User: The target is acyl carrier protein from Clostridia: MVGIKGVIQLPESIFAKIKPVLEEQFIFEGELTLKTRFLEDLGADSLDIVQLLSDLEDMFDIKMPPEDLVNIQTVGDIVDYIARHTSPAQ

The starting nanobody, numbered sequentially along its chain, is: QVQLVESGGGLVQSGDSLRLSCTASGRIDPGYILGWYRQAPGKRRELVADIFPGDITNYADSVKGRFTISRDNTKDTVYLQMNSLKPEDTAVYYCNAIDLYTRESYWGKGTQVTVSS

Modelled complex:
């Protein structure tokens, strides 16, 4: 926790931005959390993943190349990825 | 540009097996997602199975344990082995390829699978 300047995007802030996107794209019973799994819990297929990636790249102004996606299984994984690839000064 | 051609469909009896093949006219990059979708009369197109880079597979609940997706990159081909077929598996089966770098999606024309009781 850095906390001194407010230029650091916390995982909770990123999750709050992503949550409406996921809720619009997927029908999911229960509460979305950082532990929610894309395939097993949301039933995401390949087309869903491509659409989501495009939306997130636009929203956060980042790139998410395929080689980075191999280790992404949960909403938390995406949030952590975005945190690492987003400019801290913005 | 990738063109996809499905084959292997047909009319079979309940309990039979079929293997679908989908061959690309161009090189399928190992980084593509390949998949099989199906559409029954009066229903929306649904995922049957897909295979991600690194051979990570995903299946619809209705086909788990009965269907197996695989790919042969040397032949630019994806397969769907369908065992223990049921009348509810009756549908047109479509091959799909997604280029994750360009986000472009390519579809075959489909192959009919009909399972009689």
């Amino acid at each position: 926790m850095v906390g001194i300047k407010g230029v650091i995007q916390l995982p909770e802030s990123i999750f709050a931005k992503i949550k409406p996107v996921l809720e619009e794209q997927f029908i999911f019973e229960g509460e979305l959390t950082l532990k929610t799994r894309f395939l097993e819990d949301l039933g995401a297929d390949s087309l869903d993943i491509v659409q989501l990636l495009s939306d997130l790249e636009d929203m956060f102004d980042i790139k998410m190349p395929p080689e980075d996606l191999v280790n992404i299984q949960t909403v938390g994984d995406i949030v952590d990825y975005i945190a690492r690839h987003t400019s801290p000064a913005q | 540009q990738v063109q996809l051609v499905e084959s292997g469909g047909g009319l079979v009896q309940s309990g039979d097996s079929l293997r679908l093949s989908c061959t690309a006219s161009g090189r399928i990059d190992p980084g593509y997602i390949l998949g099989w979708y199906r559409q029954a009369p009066g229903k929306r197109r649904e995922l049957v199975a897909d295979i991600f880079p690194g051979d990570i597979t995903n299946y619809a609940d209705s086909v788990k344990g009965r269907f197996t997706i695989s790919r042969d990159n040397t032949k630019d081909t994806v397969y769907l082995q369908m065992n223990s077929l049921k009348p509810e598996d009756t549908a047109v089966y479509y091959c799909n390829a997604i280029d994750l770098y360009t986000r472009e999606s390519y579809w075959g024309k489909g192959t009919q699978v009909t399972v009689s009781s």

Advisor: All structures and binding changes here are computed predictions, not laboratory measurements.

User: Say we put serine in place of binder Phe52 in CDR2 and asparagine in place of Ile98 in CDR3. The starting design, our template, has no reliable pose, so its contacts are unknown. Gain, loss, or no real change?

Advisor: A predicted loss. The variant cannot be placed reliably either, so no contacts explain the result.

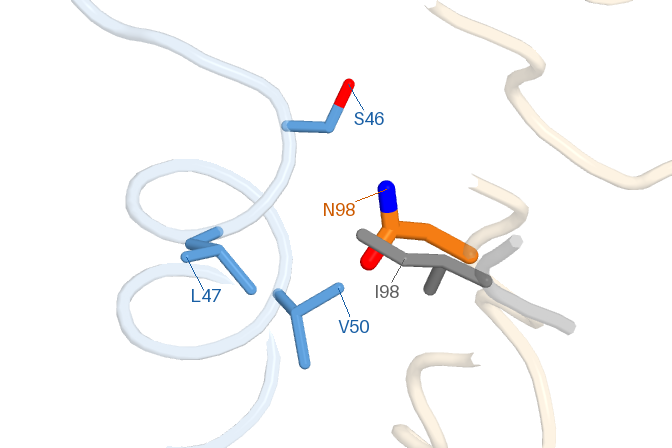
Asparagine in place of binder Ile98 near target Ser46, Leu47 and Val50, with the old side chain gray, the new one orange and target residues blue. Throughout, dashed lines are the polar contacts of just the one model drawn; the discussion ignores those that don't recur across predictions.

User: Does isoleucine in place of binder Asn58 in CDR2, with serine in place of Arg103 in CDR3, leave binding unchanged?

Advisor: No, predicted binding goes down. The pose is uncertain before and after, and neither mutation can be blamed individually.

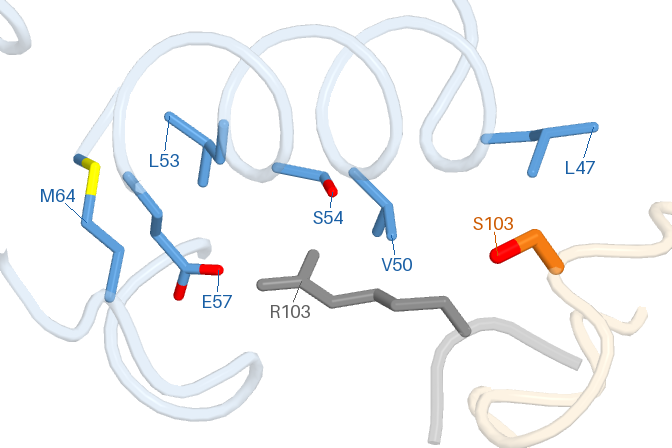
Serine in place of binder Arg103, with target Val50, Leu53 and Glu57.

User: I only have budget for improvements. Does asparagine in place of binder Asp50 in CDR2, with tryptophan in place of Tyr101 in CDR3, qualify?

Advisor: It doesn't; predicted binding is flat. A pose does emerge, with Asn50 hydrogen bonding to target Ser46 and Trp101 resting against target Pro65 and Pro66, but the template stays.

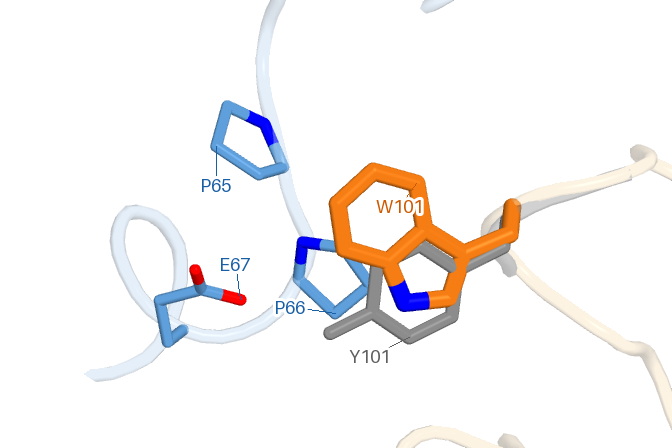
Tryptophan in place of binder Tyr101, with target Pro65, Pro66 and Glu67.

User: Does glutamine in place of binder Phe52, with tryptophan in place of Asn58, weaken or strengthen the association?

Advisor: It is predicted to weaken it. Neither this variant nor the template has a dependable pose, so the cause remains open.

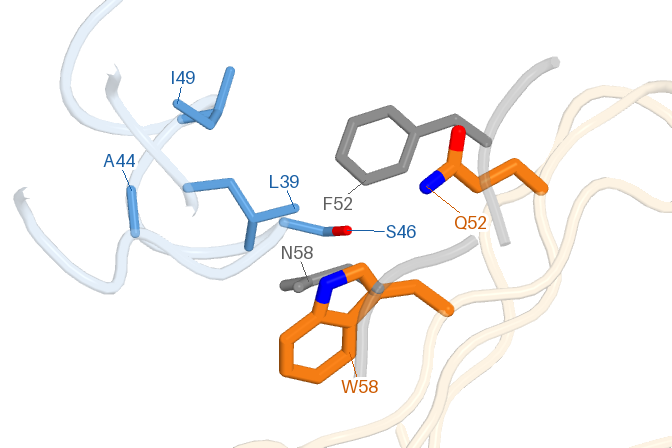
Glutamine and tryptophan in place of binder Phe52 and Asn58, with target Leu39, Ala44, Ser46 and Ile49.

User: In which direction does leucine in place of binder Arg103 push binding?

Advisor: Nowhere; predicted binding stays put. Leu103 lies against Leu53 and Ser54 on a target helix, but that contact apparently offers no net advantage.

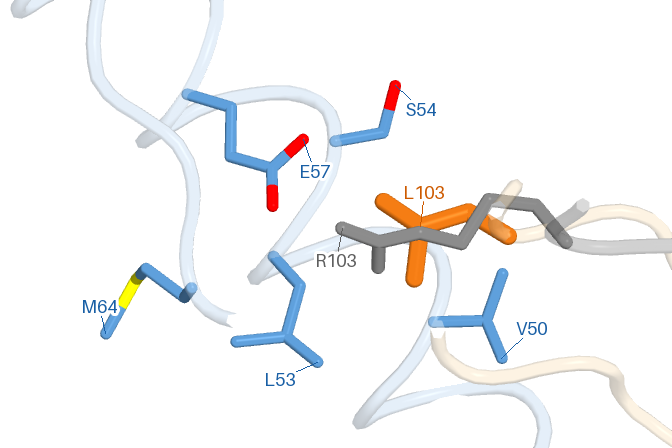
Leucine in place of binder Arg103, with target Leu53, Ser54 and Glu57.

User: Compare the template with a variant carrying tyrosine in place of binder Phe52 and alanine in place of Asn58. Which binds more tightly?

Advisor: The variant, by prediction, and it becomes the template. Tyr52 packs against target Leu39, Ser46 and Ile49 and hydrogen bonds to the Ser46 backbone, while Ala58 makes no lasting contact. Tyrosine keeps an aromatic ring and adds a hydroxyl, which may help fix its position, though this trial doesn't separate the mutations.

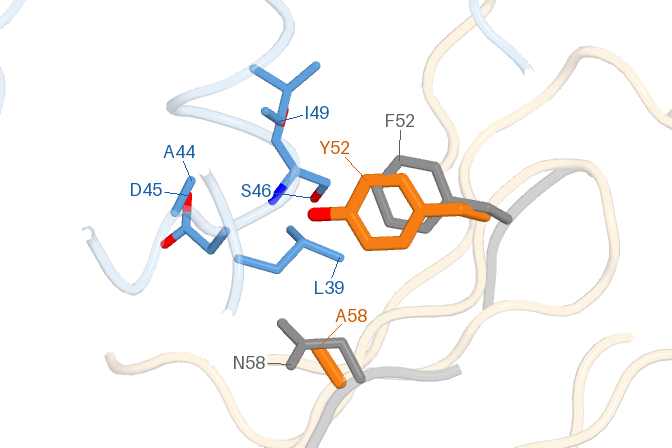
Tyrosine and alanine in place of binder Phe52 and Asn58, with target Leu39, Ser46 and Ile49.

User: Say we put glutamate in place of binder Leu100, a CDR3 residue resting on target Pro66. Gain, loss, or no real change?

Advisor: No real change is predicted, so leucine stays. Glu100 still meets Pro66, perhaps through the nonpolar stem of its side chain. Binder Tyr52 loses its packing against target Leu39 and Ile49, without an evident net cost.

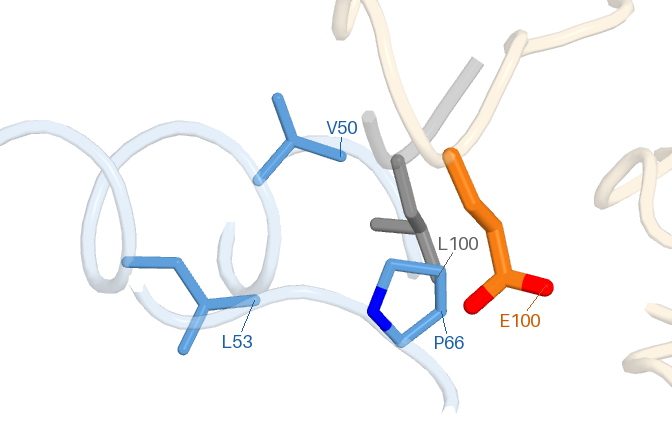
Glutamate in place of binder Leu100, with target Val50, Leu53 and Pro66.

User: Binder Arg103 now lies against target Val50 and Leu53, forms a salt bridge with Glu57 and hydrogen bonds to the Met64 backbone. Does lysine in place of Arg103 leave binding unchanged?

Advisor: No, predicted binding rises sharply, and Lys103 joins the template. It keeps the packing and the salt bridge but drops the backbone bond, so the contacts alone don't explain the gain. Possibly its slimmer tip fits more easily beside Glu57 while its hydrocarbon stem covers the helix.

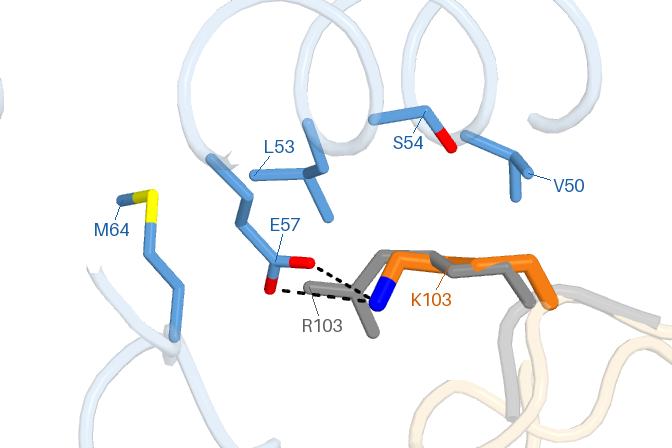
Lysine in place of binder Arg103, with target Val50, Leu53, Glu57 and Met64.

User: Binder Asp50 sits against target Ser46, hydrogen bonding to its backbone and side chain, and binder Leu100 contacts target Pro66. Does glutamine in place of Asp50, with phenylalanine in place of Leu100, qualify for my budget?

Advisor: It doesn't; predicted binding falls steeply, and the pose becomes unreliable. The longer glutamine may spoil the hydrogen bond geometry, or the phenyl ring may crowd the interface. The effects can't be separated here.

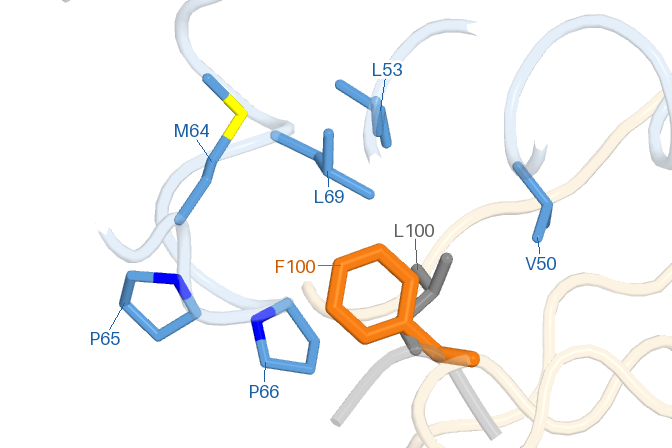
Phenylalanine in place of binder Leu100, with target Leu53, Pro66 and Leu69.

User: Take lysine in place of binder Asp50, the partner of target Ser46, and histidine in place of binder Ser105, a CDR3 residue that just grazes target Leu47. Does that weaken or strengthen the association?

Advisor: It weakens it greatly in the prediction, leaving no trustworthy pose. Lysine is long and its charged tip cannot accept hydrogen bonds as aspartate does, which is a plausible cause, although His105 may contribute.

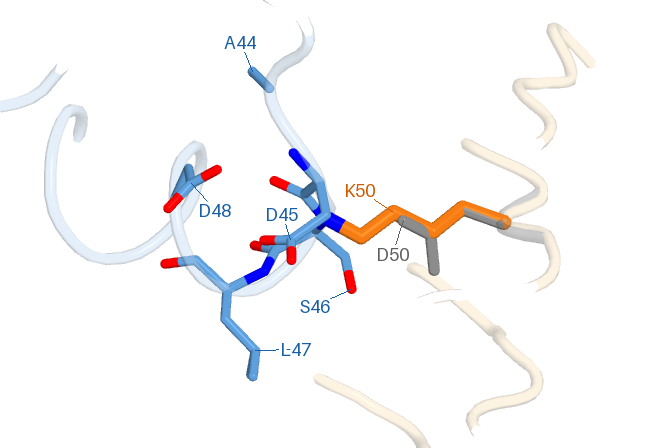
Lysine in place of binder Asp50, laid onto the template's pose, with target Asp45, Ser46 and Asp48.

User: Binder Ala58 has no stable contact, and Leu100 leans on target Pro66. In which direction does asparagine in place of Ala58, with glycine in place of Leu100, push binding?

Advisor: Nowhere; computed binding holds level, and the template stays. Asn58 meets target Leu39, Gly100 only skims target Met64, Pro65 and Pro66, and Lys103 gains a hydrogen bond to the Met64 backbone. Meanwhile, binder Ile33 loses its packing against target Ser46, as does Tyr52 against target Leu39 and Ile49. These shifts may cancel out.

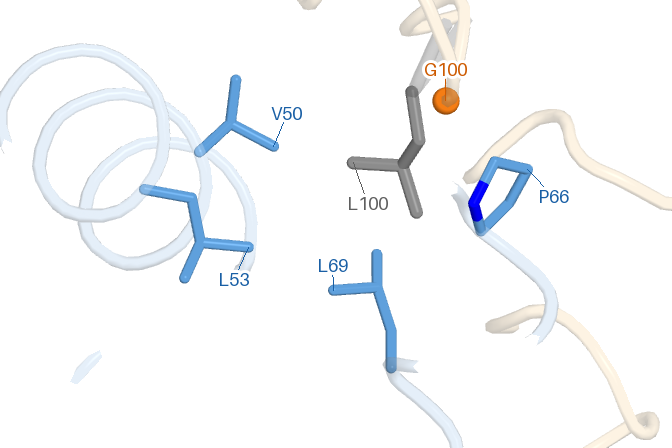
Glycine in place of binder Leu100, with target Val50, Leu53, Pro66 and Leu69.

User: Compare the template, where binder Asp50 hydrogen bonds to target Ser46, with a variant carrying only histidine in place of Asp50. Which binds more tightly?

Advisor: The template, by a wide predicted margin. His50 rests against target Asp45 instead of bonding to Ser46. Binder Tyr52 also loses its hold on Ser46, although binder Ile33 picks up target Ile49. This single mutation shows that position 50 matters in the model. A short hydrogen bond acceptor seems to fit best, since asparagine made the Ser46 bonds earlier, whereas every variant with a larger residue fared badly.

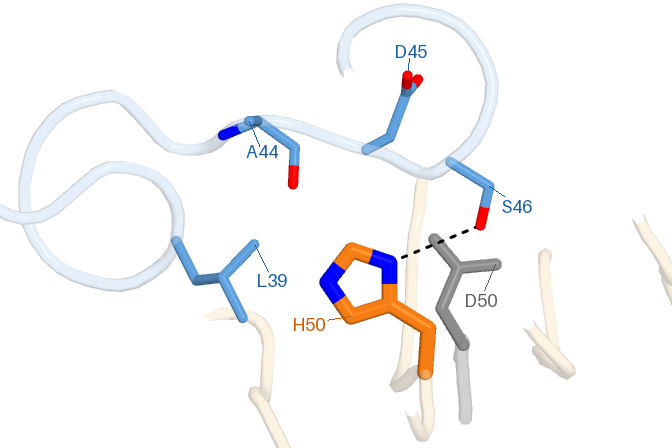
Histidine in place of binder Asp50, with target Leu39, Ala44, Asp45 and Ser46.

User: Say we put serine in place of binder Pro30, which sits in CDR1 without a regular contact, and isoleucine in place of Ser105, which brushes target Leu47. Gain, loss, or no real change?

Advisor: A predicted gain, and both mutations enter the template. Ile105 packs against target Leu47, while Ser30 only grazes target Pro66. Binder Asn96 gains a hydrogen bond to target Ser46, and binder Tyr101 loses its packing against target Pro65. Better hydrophobic cover for Leu47 is a likely contributor, but removing proline could also relax CDR1.

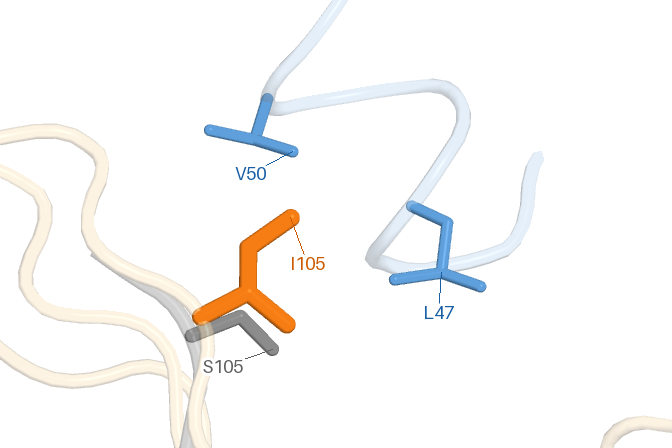
Isoleucine in place of binder Ser105, with target Leu47 and Val50.

User: Binder Ile33 in CDR1 packs against target Ser46. Does aspartate in place of Ile33 leave binding unchanged?

Advisor: No, predicted binding drops a long way. Asp33 still touches Ser46, so a lost contact isn't the explanation. The cost may come from burying a negative charge against an acidic target, near the spot binder Asp50 already occupies.

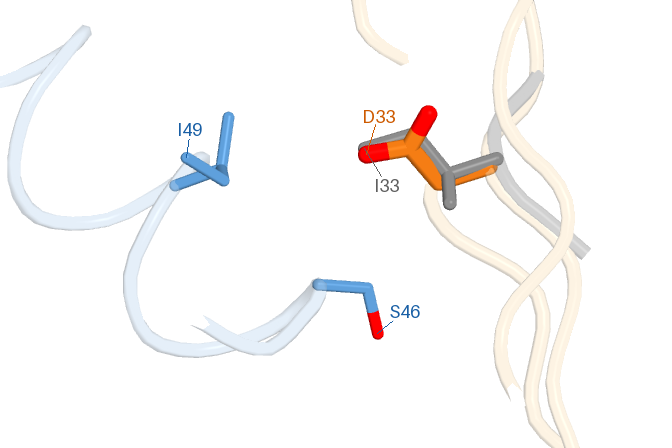
Aspartate in place of binder Ile33, with target Ser46 and Ile49.

User: In the binder's CDR2, Asp55 has no consistent contact and Ala58 now lightly touches target Leu39. Does glycine in place of Asp55, with asparagine in place of Ala58, earn a share of my budget?

Advisor: It doesn't; expected binding is flat, and neither is kept. Gly55 still has no steady partner, while Asn58 packs against Leu39 and hydrogen bonds to the backbone of target Ala44. That bond may merely replace one to water.

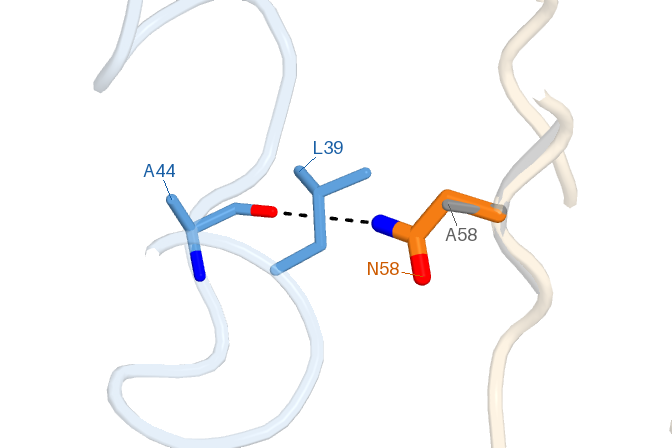
Asparagine in place of binder Ala58, with target Leu39 and Ala44.

User: Does tryptophan in place of binder Tyr32 in CDR1, with glycine in place of Asp55, weaken or strengthen the association? Neither old residue holds a contact with the target.

Advisor: It does neither in the prediction, so the template stands. The new residues also lack stable contacts, which probably explains the indifference.

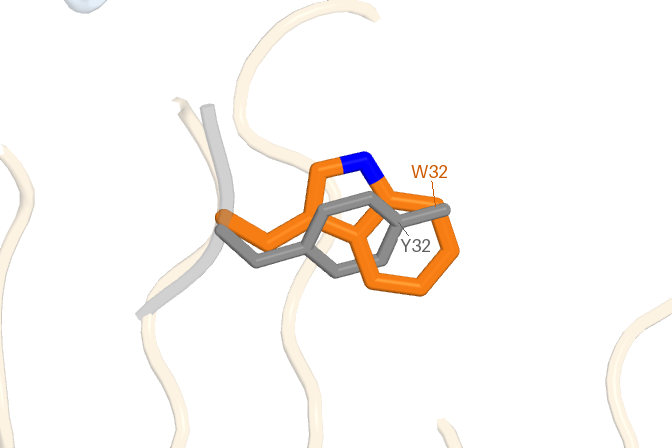
Tryptophan in place of binder Tyr32, with no target residue close enough to draw.

User: Which design is best overall, and what does this target want from a binder?

Advisor: The best carries Ser30, Tyr52, Ala58, Lys103 and Ile105. It has a confidently modelled interface and is predicted to bind far better than the start: QVQLVESGGGLVQSGDSLRLSCTASGRIDSGYILGWYRQAPGKRRELVADIYPGDITAYADSVKGRFTISRDNTKDTVYLQMNSLKPEDTAVYYCNAIDLYTKEIYWGKGTQVTVSS

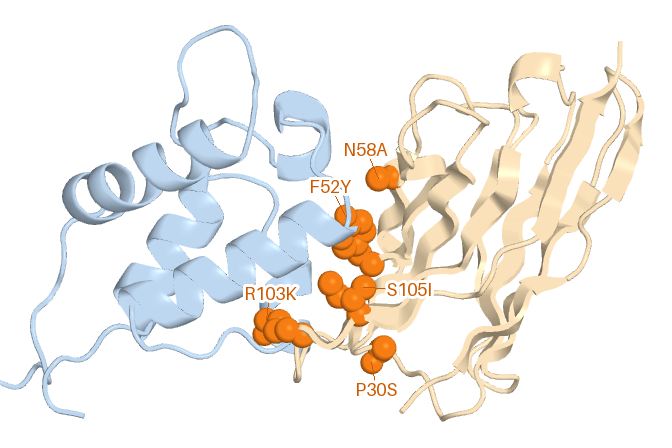
The whole final complex, with the target pale blue, the binder pale orange and side chains that differ from the start as orange spheres.

The predictions favor a binder that surrounds target Ser46 with hydrogen bonding partners: Asp50, Tyr52, Asn96 and framework Tyr37. Position 50 appears to need a short acceptor, while position 52 suits a hydroxyl-bearing ring that also reaches target Leu39 and Ile49.

Around that polar center, they favor hydrophobic cover. Binder Ile33 and Ile98 flank target Ser46, and binder Tyr37, Ile98, Ile105 and Trp107 gather on target Leu47. The binder's own Leu47 meets target Asp45. Farther along the helix, lysine is preferred at binder position 103, crossing target Val50 and Leu53 to pair with Glu57. Binder Leu100 and Tyr101 rest on target Pro66, with Tyr101 also hydrogen bonding to target Glu67, though position 100 tolerates glutamate and, in a paired trial, glycine.

The predictions argue against larger side chains at binder position 50 and aspartate at position 33, and show little benefit from the mutations tried at positions 32 and 55, which lack stable contact with the target.